Researcher: The starting design is an antibody Fv against a DUF4313 domain-containing protein from Bacteroidales.

The target sequence is: METKTIIIEGREFNLIRFKNEWVFPFITTYECGLGSPIAFMLYYLVGDSLEYYTCVTVNLPECKRSAGCQFIDTNNNDSNILDWLEENKFGERTNRIGTSGFCTYPEFDFYKGEKFHEYKKMSENL

The starting design is: VH: QVQLVQSGAEVKKPGASVKVSCKAFGYSFLGYEIHWVRQAPGQGLEWVGWIFIPLGNTNYAQKFQGRVTMTRDTSISTAYMELSRLRSDDTAVYYCARWDILLRRLDIWGQGTMVTVSS VL: DIQMTQSPSSVSASVGDRVTIACRASESIGKKLNWYQQRPGKAPQLLIYAADLLRSGVPSRFSGSGSGTDFTLTINSLQPEDFATYYCQQYSFSPPTFGGGTKLEIK

Here is the predicted structure of the unmutated complex.
Amino acid sequence: METKTIIIEGREFNLIRFKNEWVFPFITTYECGLGSPIAFMLYYLVGDSLEYYTCVTVNLPECKRSAGCQFIDTNNNDSNILDWLEENKFGERTNRIGTSGFCTYPEFDFYKGEKFHEYKKMSENL
Amino acid sequence: QVQLVQSGAEVKKPGASVKVSCKAFGYSFLGYEIHWVRQAPGQGLEWVGWIFIPLGNTNYAQKFQGRVTMTRDTSISTAYMELSRLRSDDTAVYYCARWDILLRRLDIWGQGTMVTVSS
Amino acid sequence: DIQMTQSPSSVSASVGDRVTIACRASESIGKKLNWYQQRPGKAPQLLIYAADLLRSGVPSRFSGSGSGTDFTLTINSLQPEDFATYYCQQYSFSPPTFGGGTKLEIK
Repeated sequence: METKTIIIEGREFNLIRFKNEWVFPFITTYECGLGSPIAFMLYYLVGDSLEYYTCVTVNLPECKRSAGCQFIDTNNNDSNILDWLEENKFGERTNRIGTSGFCTYPEFDFYKGEKFHEYKKMSENL
Repeated sequence: QVQLVQSGAEVKKPGASVKVSCKAFGYSFLGYEIHWVRQAPGQGLEWVGWIFIPLGNTNYAQKFQGRVTMTRDTSISTAYMELSRLRSDDTAVYYCARWDILLRRLDIWGQGTMVTVSS
Repeated sequence: DIQMTQSPSSVSASVGDRVTIACRASESIGKKLNWYQQRPGKAPQLLIYAADLLRSGVPSRFSGSGSGTDFTLTINSLQPEDFATYYCQQYSFSPPTFGGGTKLEIK
């Protein structure tokens, strides 16, 4: 996979390629829901700074989800987002879905992704 | 120019509520947290809570749980803090400040909003 | 909650002096500490983040050091605009907490 490292104001960021952008996956948690629900966000390089690009996940507190899993916002993100996540070793899609109103969202298993654990550690150590 | 501009001073009676606005200019509002920090006259800084602008989730200091609500309207790049059941010891300047999620600091502060609670 | 203890609570100094302000955390916070300056009647401003990194535009006479529980802010060759109150803030544990402040006064 295509990667590069930049330094912004004395801090090092390891970027990966998403389409035509350089992104930093920022991993945090949603407030609501059992098990500190995973929030997977992308920041992208604009000039000399990293700016918010998108939130890849969606939180559905009323829906059951497996440990290490979260629902993917395929409605507000590129149709290839699940492929990108797997190709970059962030985990594996499951066969489960969550629903909210008229929308359905595929479940994704982040704990199976070696890159998820790397970026989770980087995000925590910021 | 990157800045946060807050609503004007408020004078309230005990038991009332106050809602302070914090409008962002010159940067992408969705990339940050907004923290609220207050300072009673002659005192130090006290953290009230934050709102994570991308997702809308909040975290409040325990002493304000049940009395404070933080919201945002991303269409007008504005954050709000509402404090209810005001007491005289809530008299303070209330600041909003931008938390850079990646660099981990409060790098831009609003000018402050004086809230006076008196009979 | 993590207690942040600043010392001294106030200090008098002259233009040109070297001043050191201390901040102690009740538990180890690594380098997750920021320093803010507040001039009278003004909002606080960021000086230093991650214990020792200067914000862009902050004069090089300001420096930070420390890790774990003991941190210092040093101002070399004080200038008139440096007379202010200085606050440390930890962000390792929720809730983030501020120190009580150190007021730097002209002698």

How does it sit?

Modeller: Structures and binding changes alike are computed predictions here, with nothing measured in a lab. Numbering runs sequentially along each chain.

In CDR-H3, heavy L102 nestles among target F13, F24, F26, Y43, L50 and L126, while heavy R105 forms a salt bridge with target E9. CDR-H2 lies across target Y30, E31, M41 and Y52, and CDR-H1 meets target Y43 and Y52. The light chain reaches target E9, G10, R11 and E124.

Researcher: Light G30, in CDR-L1, has no lasting contact with the target. What does G30N do?

Modeller: Predicted binding is about the same. The asparagine finds no partner either, which probably explains the indifference. The starting design remains the current lead.

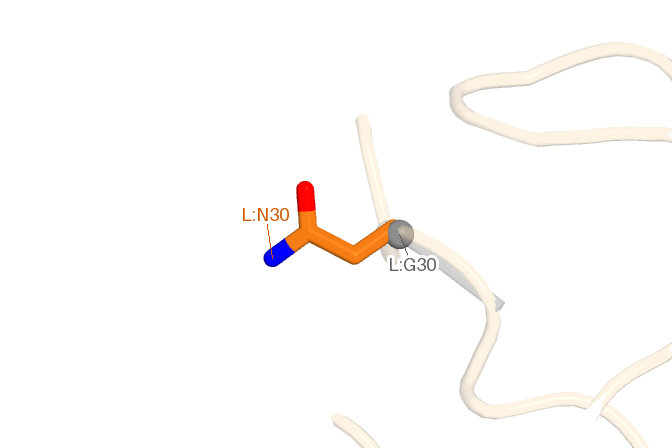
Light G30N, with no target residue near enough to draw; close-ups show the old side chain in gray, the new in orange and target residues in blue. Dashes in these pictures mark polar contacts in a single prediction; only those that persist from model to model count as bonds in the text.

Researcher: What about heavy N57D/light Y49R? The CDR-H2 asparagine rests against target E31, and the framework tyrosine hydrogen-bonds to the side chain and backbone of target E9.

Modeller: The calculation has no real preference, so neither edit is kept. Light R49 retains the backbone bond and forms a salt bridge with target E9, but sits near the positive target R11. Heavy D57 only grazes target Y30 and E31. Gains and costs may cancel.

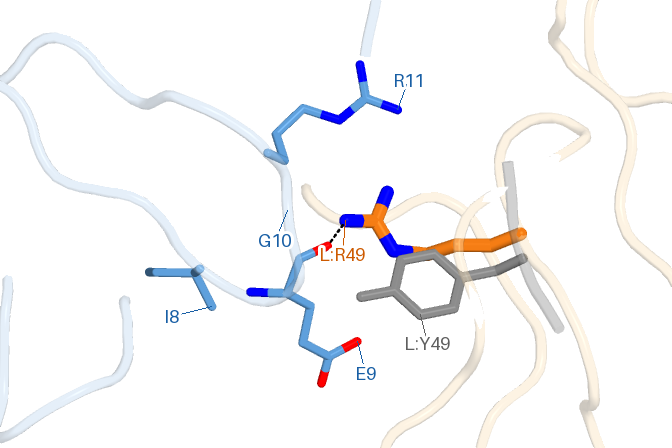
Light Y49R beside target I8, E9, G10 and R11.

Researcher: Heavy L103, in CDR-H3, lies against target R11 and F13, and its backbone hydrogen-bonds to that arginine. How does L103W fare?

Modeller: It is expected to bind about as well, and leucine stays. The tryptophan spreads over target I8, E9, R11 and F13, but the backbone bond goes. In CDR-H2, heavy F52 gains target Y30 while heavy P54 and N57 lose contacts, so the larger ring seems merely to redistribute the packing.

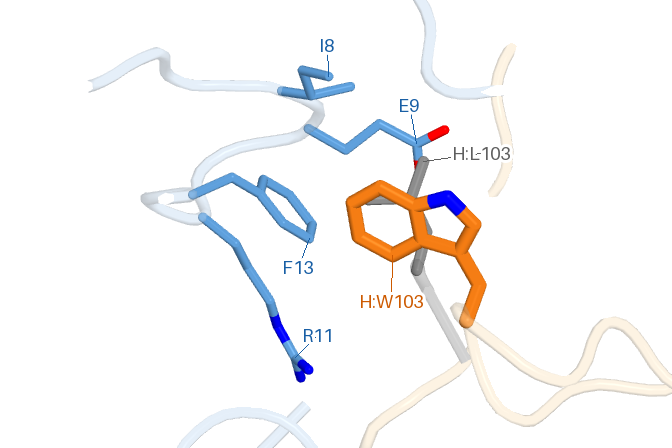
Heavy L103W with target I8, E9, R11 and F13.

Researcher: Light A50, in CDR-L2, just brushes target R11. What happens with A50K?

Modeller: Computed binding hardly moves, and the current lead stands. The lysine and light L53 both settle against target R11, but bringing two positive charges together may offset the added contact.

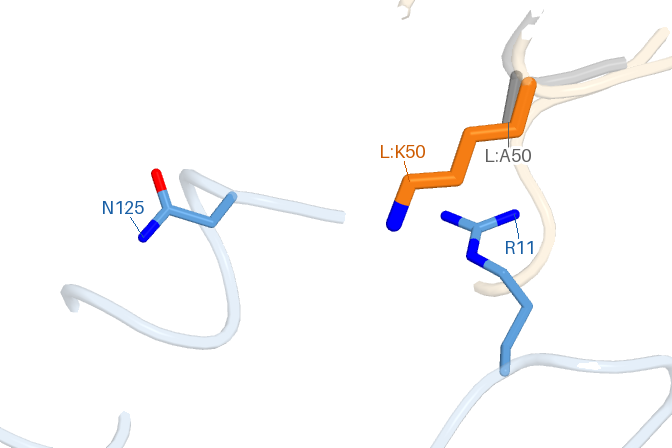
Light A50K near target R11 and N125.

Researcher: And heavy N57D/light K31N? Heavy N57 touches target E31, while the CDR-L1 lysine has no consistent partner.

Modeller: This mutant is computed to be roughly neutral and is set aside. Light N31 stays unengaged, and heavy D57 again only skims target Y30 and E31. Loosening that contact apparently costs little here.

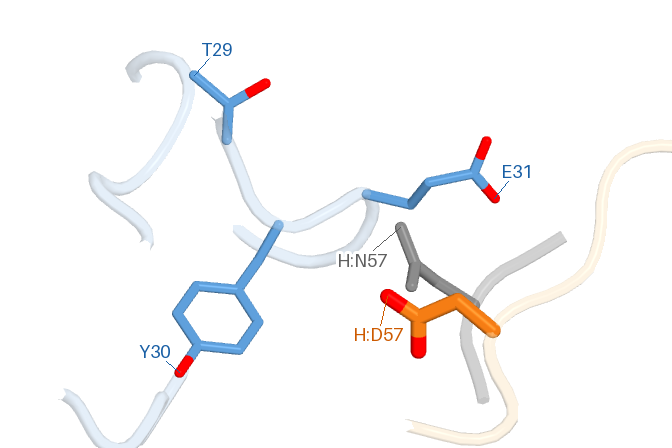
Heavy N57D alongside target T29, Y30 and E31.

Researcher: Heavy L55, in CDR-H2, leans on target Y30. Heavy R104, in CDR-H3, touches target L126 and hydrogen-bonds to the backbone of target S123. What does L55D/R104I give?

Modeller: It is predicted to impair binding severely and is dropped. The antibody cannot be placed reliably, so there are no new contacts to read. Charging a hydrophobic position or removing the arginine's hydrogen bond could each hurt, and this mutant cannot separate them.

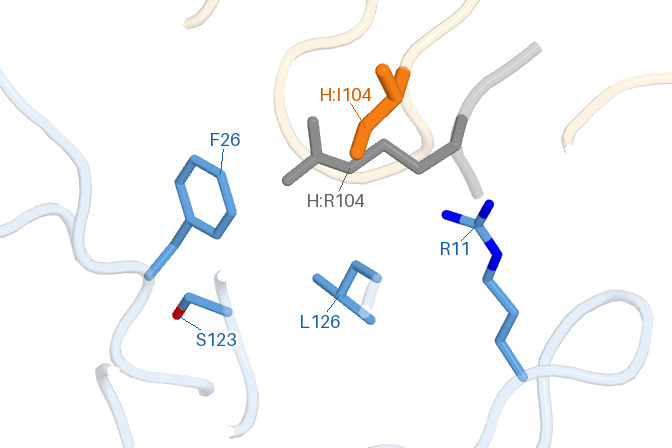
Heavy R104I with target R11, F26, S123 and L126.

Researcher: Consider heavy N57S/T58G/L102I. Heavy N57 touches target E31, heavy T58 bonds to it through the backbone, and heavy L102 occupies the largely aromatic patch.

Modeller: The calculation disfavors it, leaving the current lead in place. Heavy S57 and G58 preserve the contacts with target E31. Heavy I102 still meets target F13, F24, Y43 and L50, but loses F26 and L126. Branching closer to the backbone may fit this patch less well, though the glycine could also loosen CDR-H2.

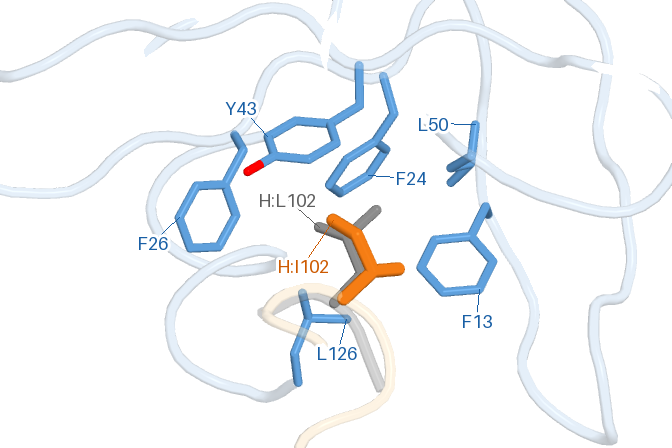
Heavy L102I with target F13, F24, F26, Y43, L50 and L126.

Researcher: What of heavy G31M/light S56R/light Y91W? The CDR-H1 glycine's backbone hydrogen-bonds to target Y43, the CDR-L2 serine grazes target E9, and the CDR-L3 tyrosine hydrogen-bonds to target R11.

Modeller: This is expected to be a much weaker binder and is discarded. No dependable binding arrangement emerges. Methionine might crowd the glycine's close approach, and tryptophan lacks the tyrosine hydroxyl, but no single edit can be blamed.

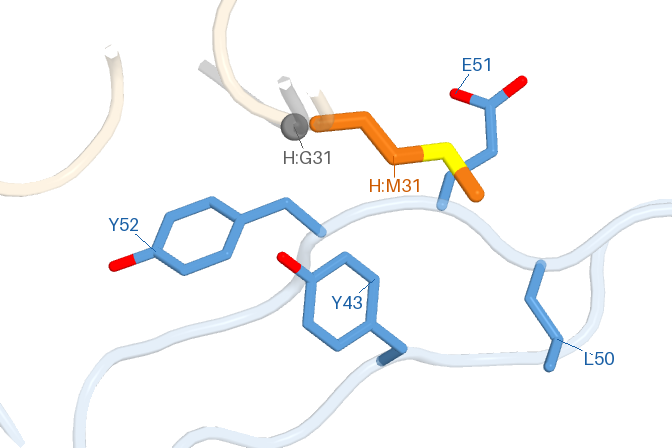
Heavy G31M near target Y43, L50, E51 and Y52.

Researcher: How about heavy G31K/light A50E/light S56H? The glycine has that bond to target Y43, while the alanine and serine lightly touch target R11 and E9, respectively.

Modeller: It is computed to be highly unfavorable, so the current lead holds. Its placement is too uncertain to tell whether light E50 pairs with target R11. Both mutants that add a long side chain at heavy 31 fare badly, suggesting limited room, although each carries other edits.

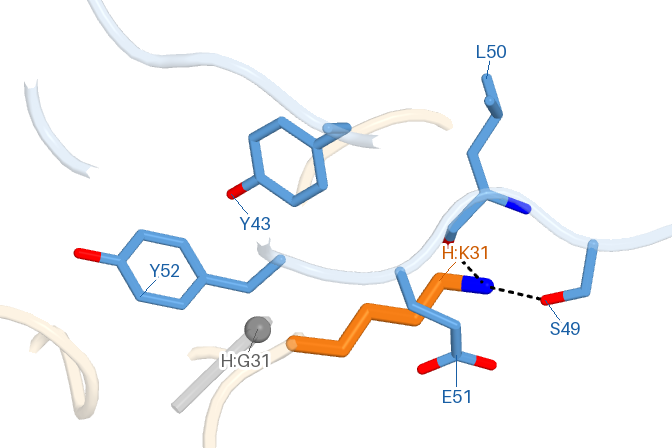
Heavy G31K with target Y43, S49, L50, E51 and Y52.

Researcher: Heavy F52, in CDR-H2, rests on target M41, and heavy L102 sits in the aromatic patch. What comes of F52A/L102N?

Modeller: The pair is predicted to impair binding and is not retained. Heavy A52 loses its hold on the target, though heavy L55 picks up target M41. Heavy N102 keeps only target F13, Y43 and L50. Both edits remove nonpolar surface from hydrophobic contacts, which is the likely cost.

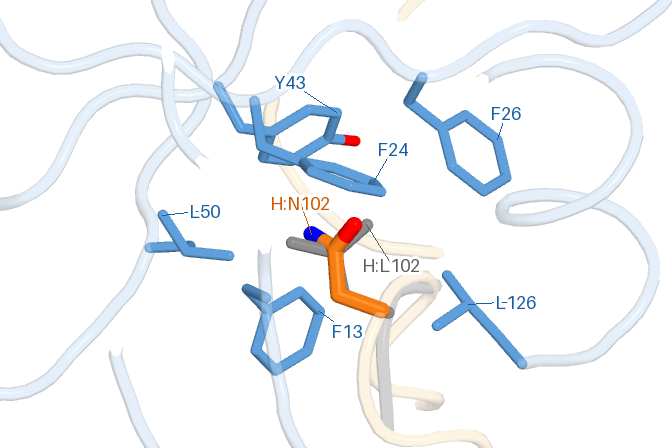
Heavy L102N with target F13, F24, F26, Y43, L50 and L126.

Researcher: Heavy I101, in CDR-H3, contacts target F26. What does I101V do?

Modeller: It is favored by the calculation and becomes the current lead. Valine still contacts target F26, while heavy L102 loses target L126. The contacts do not explain the gain; perhaps a side chain one carbon smaller lets the loop settle more easily.

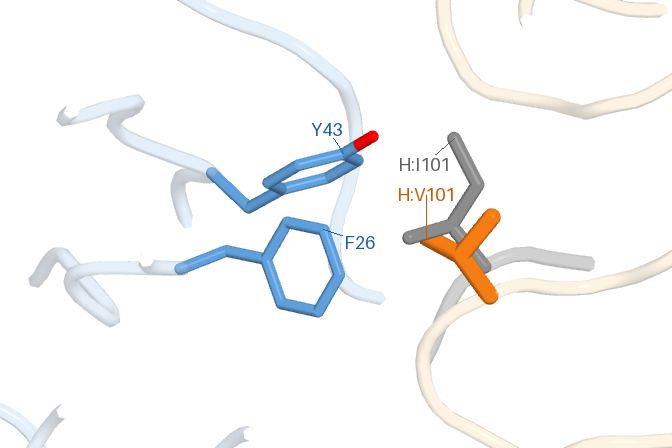
Heavy I101V beside target F26 and Y43.

Researcher: And heavy E33Q/N57D? The CDR-H1 glutamate has no stable target partner, and the asparagine lies against target E31.

Modeller: This mutant is expected to be a stronger binder, and both edits carry forward. Heavy D57 touches target E31 and hydrogen-bonds to its backbone. Heavy W50 also gains contact with that residue, while heavy T58 loses its bond to it. Heavy Q33 remains unengaged.

The earlier mutants containing heavy N57D are neutral, so context seems to matter. Removing the charge at heavy 33 might make a new aspartate easier to accommodate near an acidic target residue, but neither edit is isolated.

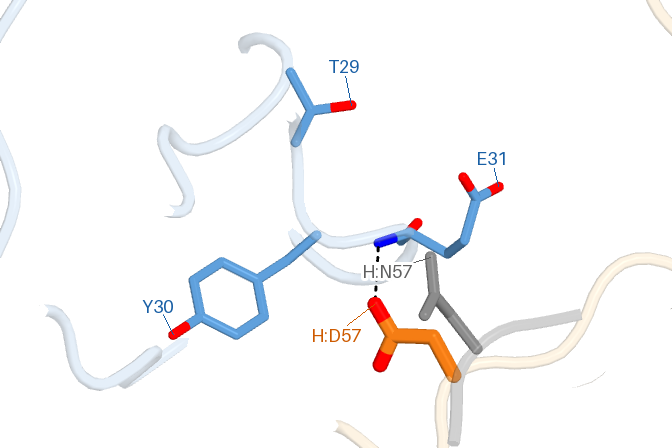
Heavy N57D with target T29, Y30 and E31.

Researcher: What about heavy P54A/heavy G56N/light L53R? In CDR-H2, the proline contacts target M41 and Y52, and the glycine has no regular partner. The CDR-L2 leucine now only brushes target E9, G10 and R11.

Modeller: Together they are predicted to improve binding, and all join the current lead. Light R53 lies against target G10 and hydrogen-bonds to the backbones of target E9 and G10, despite the nearby positive target R11. Heavy A54 keeps only target Y52, and heavy N56 stays free.

Elsewhere, heavy F52 gains target F26, and heavy D57 adds target Y30 and a bond to the backbone of target C32. Heavy L103 loses target F13, and light Y49 loses its bond to the backbone of target E9. Arginine suits exposed backbone carbonyls, and removing proline may let CDR-H2 reseat, but the credit cannot be divided.

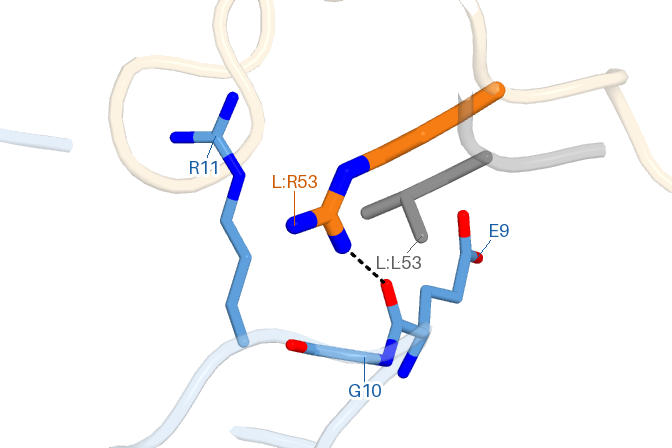
Light L53R beside target E9, G10 and R11.

Researcher: Heavy L102 now contacts target F13, F24, F26, Y43 and L50, with a backbone bond to target R11. Light R53 holds the target's E9 and G10 backbone. How does heavy L102D/light R53S fare?

Modeller: The calculation strongly disfavors it, and the current lead is unchanged. Neither new residue maintains contact with the target. Burying a carboxylate among aromatic rings is probably costly, and serine is probably too short to replace the arginine's bonds. Either or both could account for the drop.

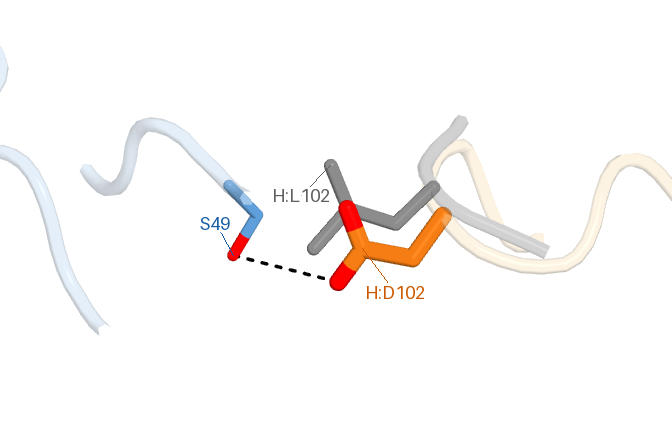
Heavy L102D near target S49, with the old binder laid onto the new pose.

Researcher: Light Y49 still touches target E9 and hydrogen-bonds to its side chain. What follows from Y49F?

Modeller: Predicted binding stays about level, and tyrosine is retained. Without the hydroxyl, the ring only grazes target E9, and light R53 loses its bond to that residue's backbone. Heavy L103 regains target F13, which may compensate, or these hydrogen bonds may simply contribute little.

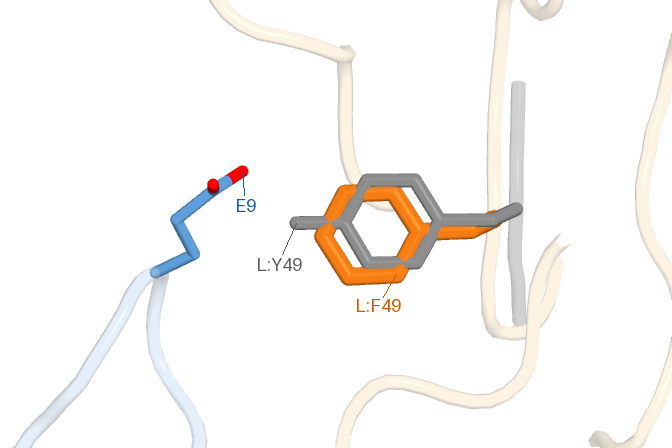
Light Y49F next to target E9.

Researcher: Heavy L55 now lies against target Y30, A39, M41 and C55. What does L55D do alone?

Modeller: It is expected to be a far weaker binder and is rejected. The aspartate keeps only target Y30. Heavy F52 loses target F26, and heavy D57 and light R53 lose their bonds to the backbones of target C32 and E9, respectively. Heavy L103 recovers target F13 and light Y49 its bond to the target E9 backbone, apparently without making up the loss.

The likely cause is a charge on a nonpolar surface. That could also explain heavy L55D/R104I, leaving the effect of R104I unknown.

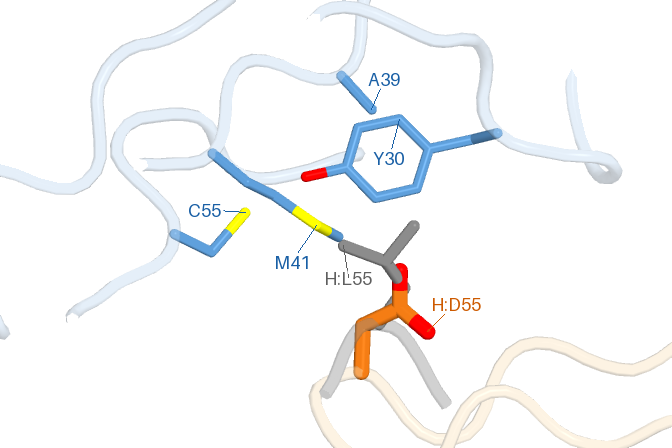
Heavy L55D with target Y30, A39, M41 and C55.

Researcher: Which design comes out best overall?

Modeller: The one combining heavy E33Q/P54A/G56N/N57D/I101V with light L53R. It is predicted to bind far better than the start, with a confidently modelled interface.

Its sequence is: VH: QVQLVQSGAEVKKPGASVKVSCKAFGYSFLGYQIHWVRQAPGQGLEWVGWIFIALNDTNYAQKFQGRVTMTRDTSISTAYMELSRLRSDDTAVYYCARWDVLLRRLDIWGQGTMVTVSS VL: DIQMTQSPSSVSASVGDRVTIACRASESIGKKLNWYQQRPGKAPQLLIYAADRLRSGVPSRFSGSGSGTDFTLTINSLQPEDFATYYCQQYSFSPPTFGGGTKLEIK

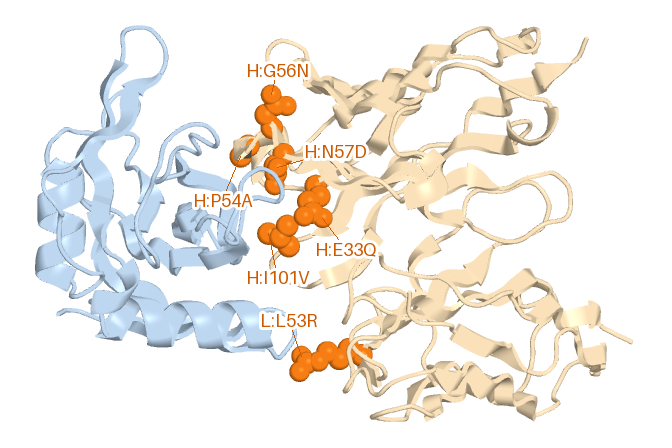
The whole final complex, with the target pale blue, the binder pale orange and side chains that differ from the start as orange spheres.

Researcher: What does this target want from a binder?

Modeller: The predictions favor well-fitted hydrophobic side chains on the target's strands. The clearest case is leucine at heavy 55, over target A39, M41 and C55 and the loop residue Y30. At heavy 101, valine is preferred to isoleucine beside target F26. Combined edits also point to leucine at heavy 102 in the aromatic patch and phenylalanine at heavy 52 against target F26 and M41.

Along the target's loops, the favored designs offer hydrogen bonds to the backbone: aspartate at heavy 57 for target E31 and C32, and arginine at light 53 for target E9 and G10, though each arrives with other edits. They also retain heavy R104 by target S123 and L126, and heavy R105 paired with target E9.

The predictions argue against aspartate at heavy 55 and, less directly, against polar residues at heavy 102 or long side chains at heavy 31. Extra contact alone brings no computed gain when it comes with lost packing elsewhere, as with heavy L103W, or with possible charge repulsion, as with light A50K.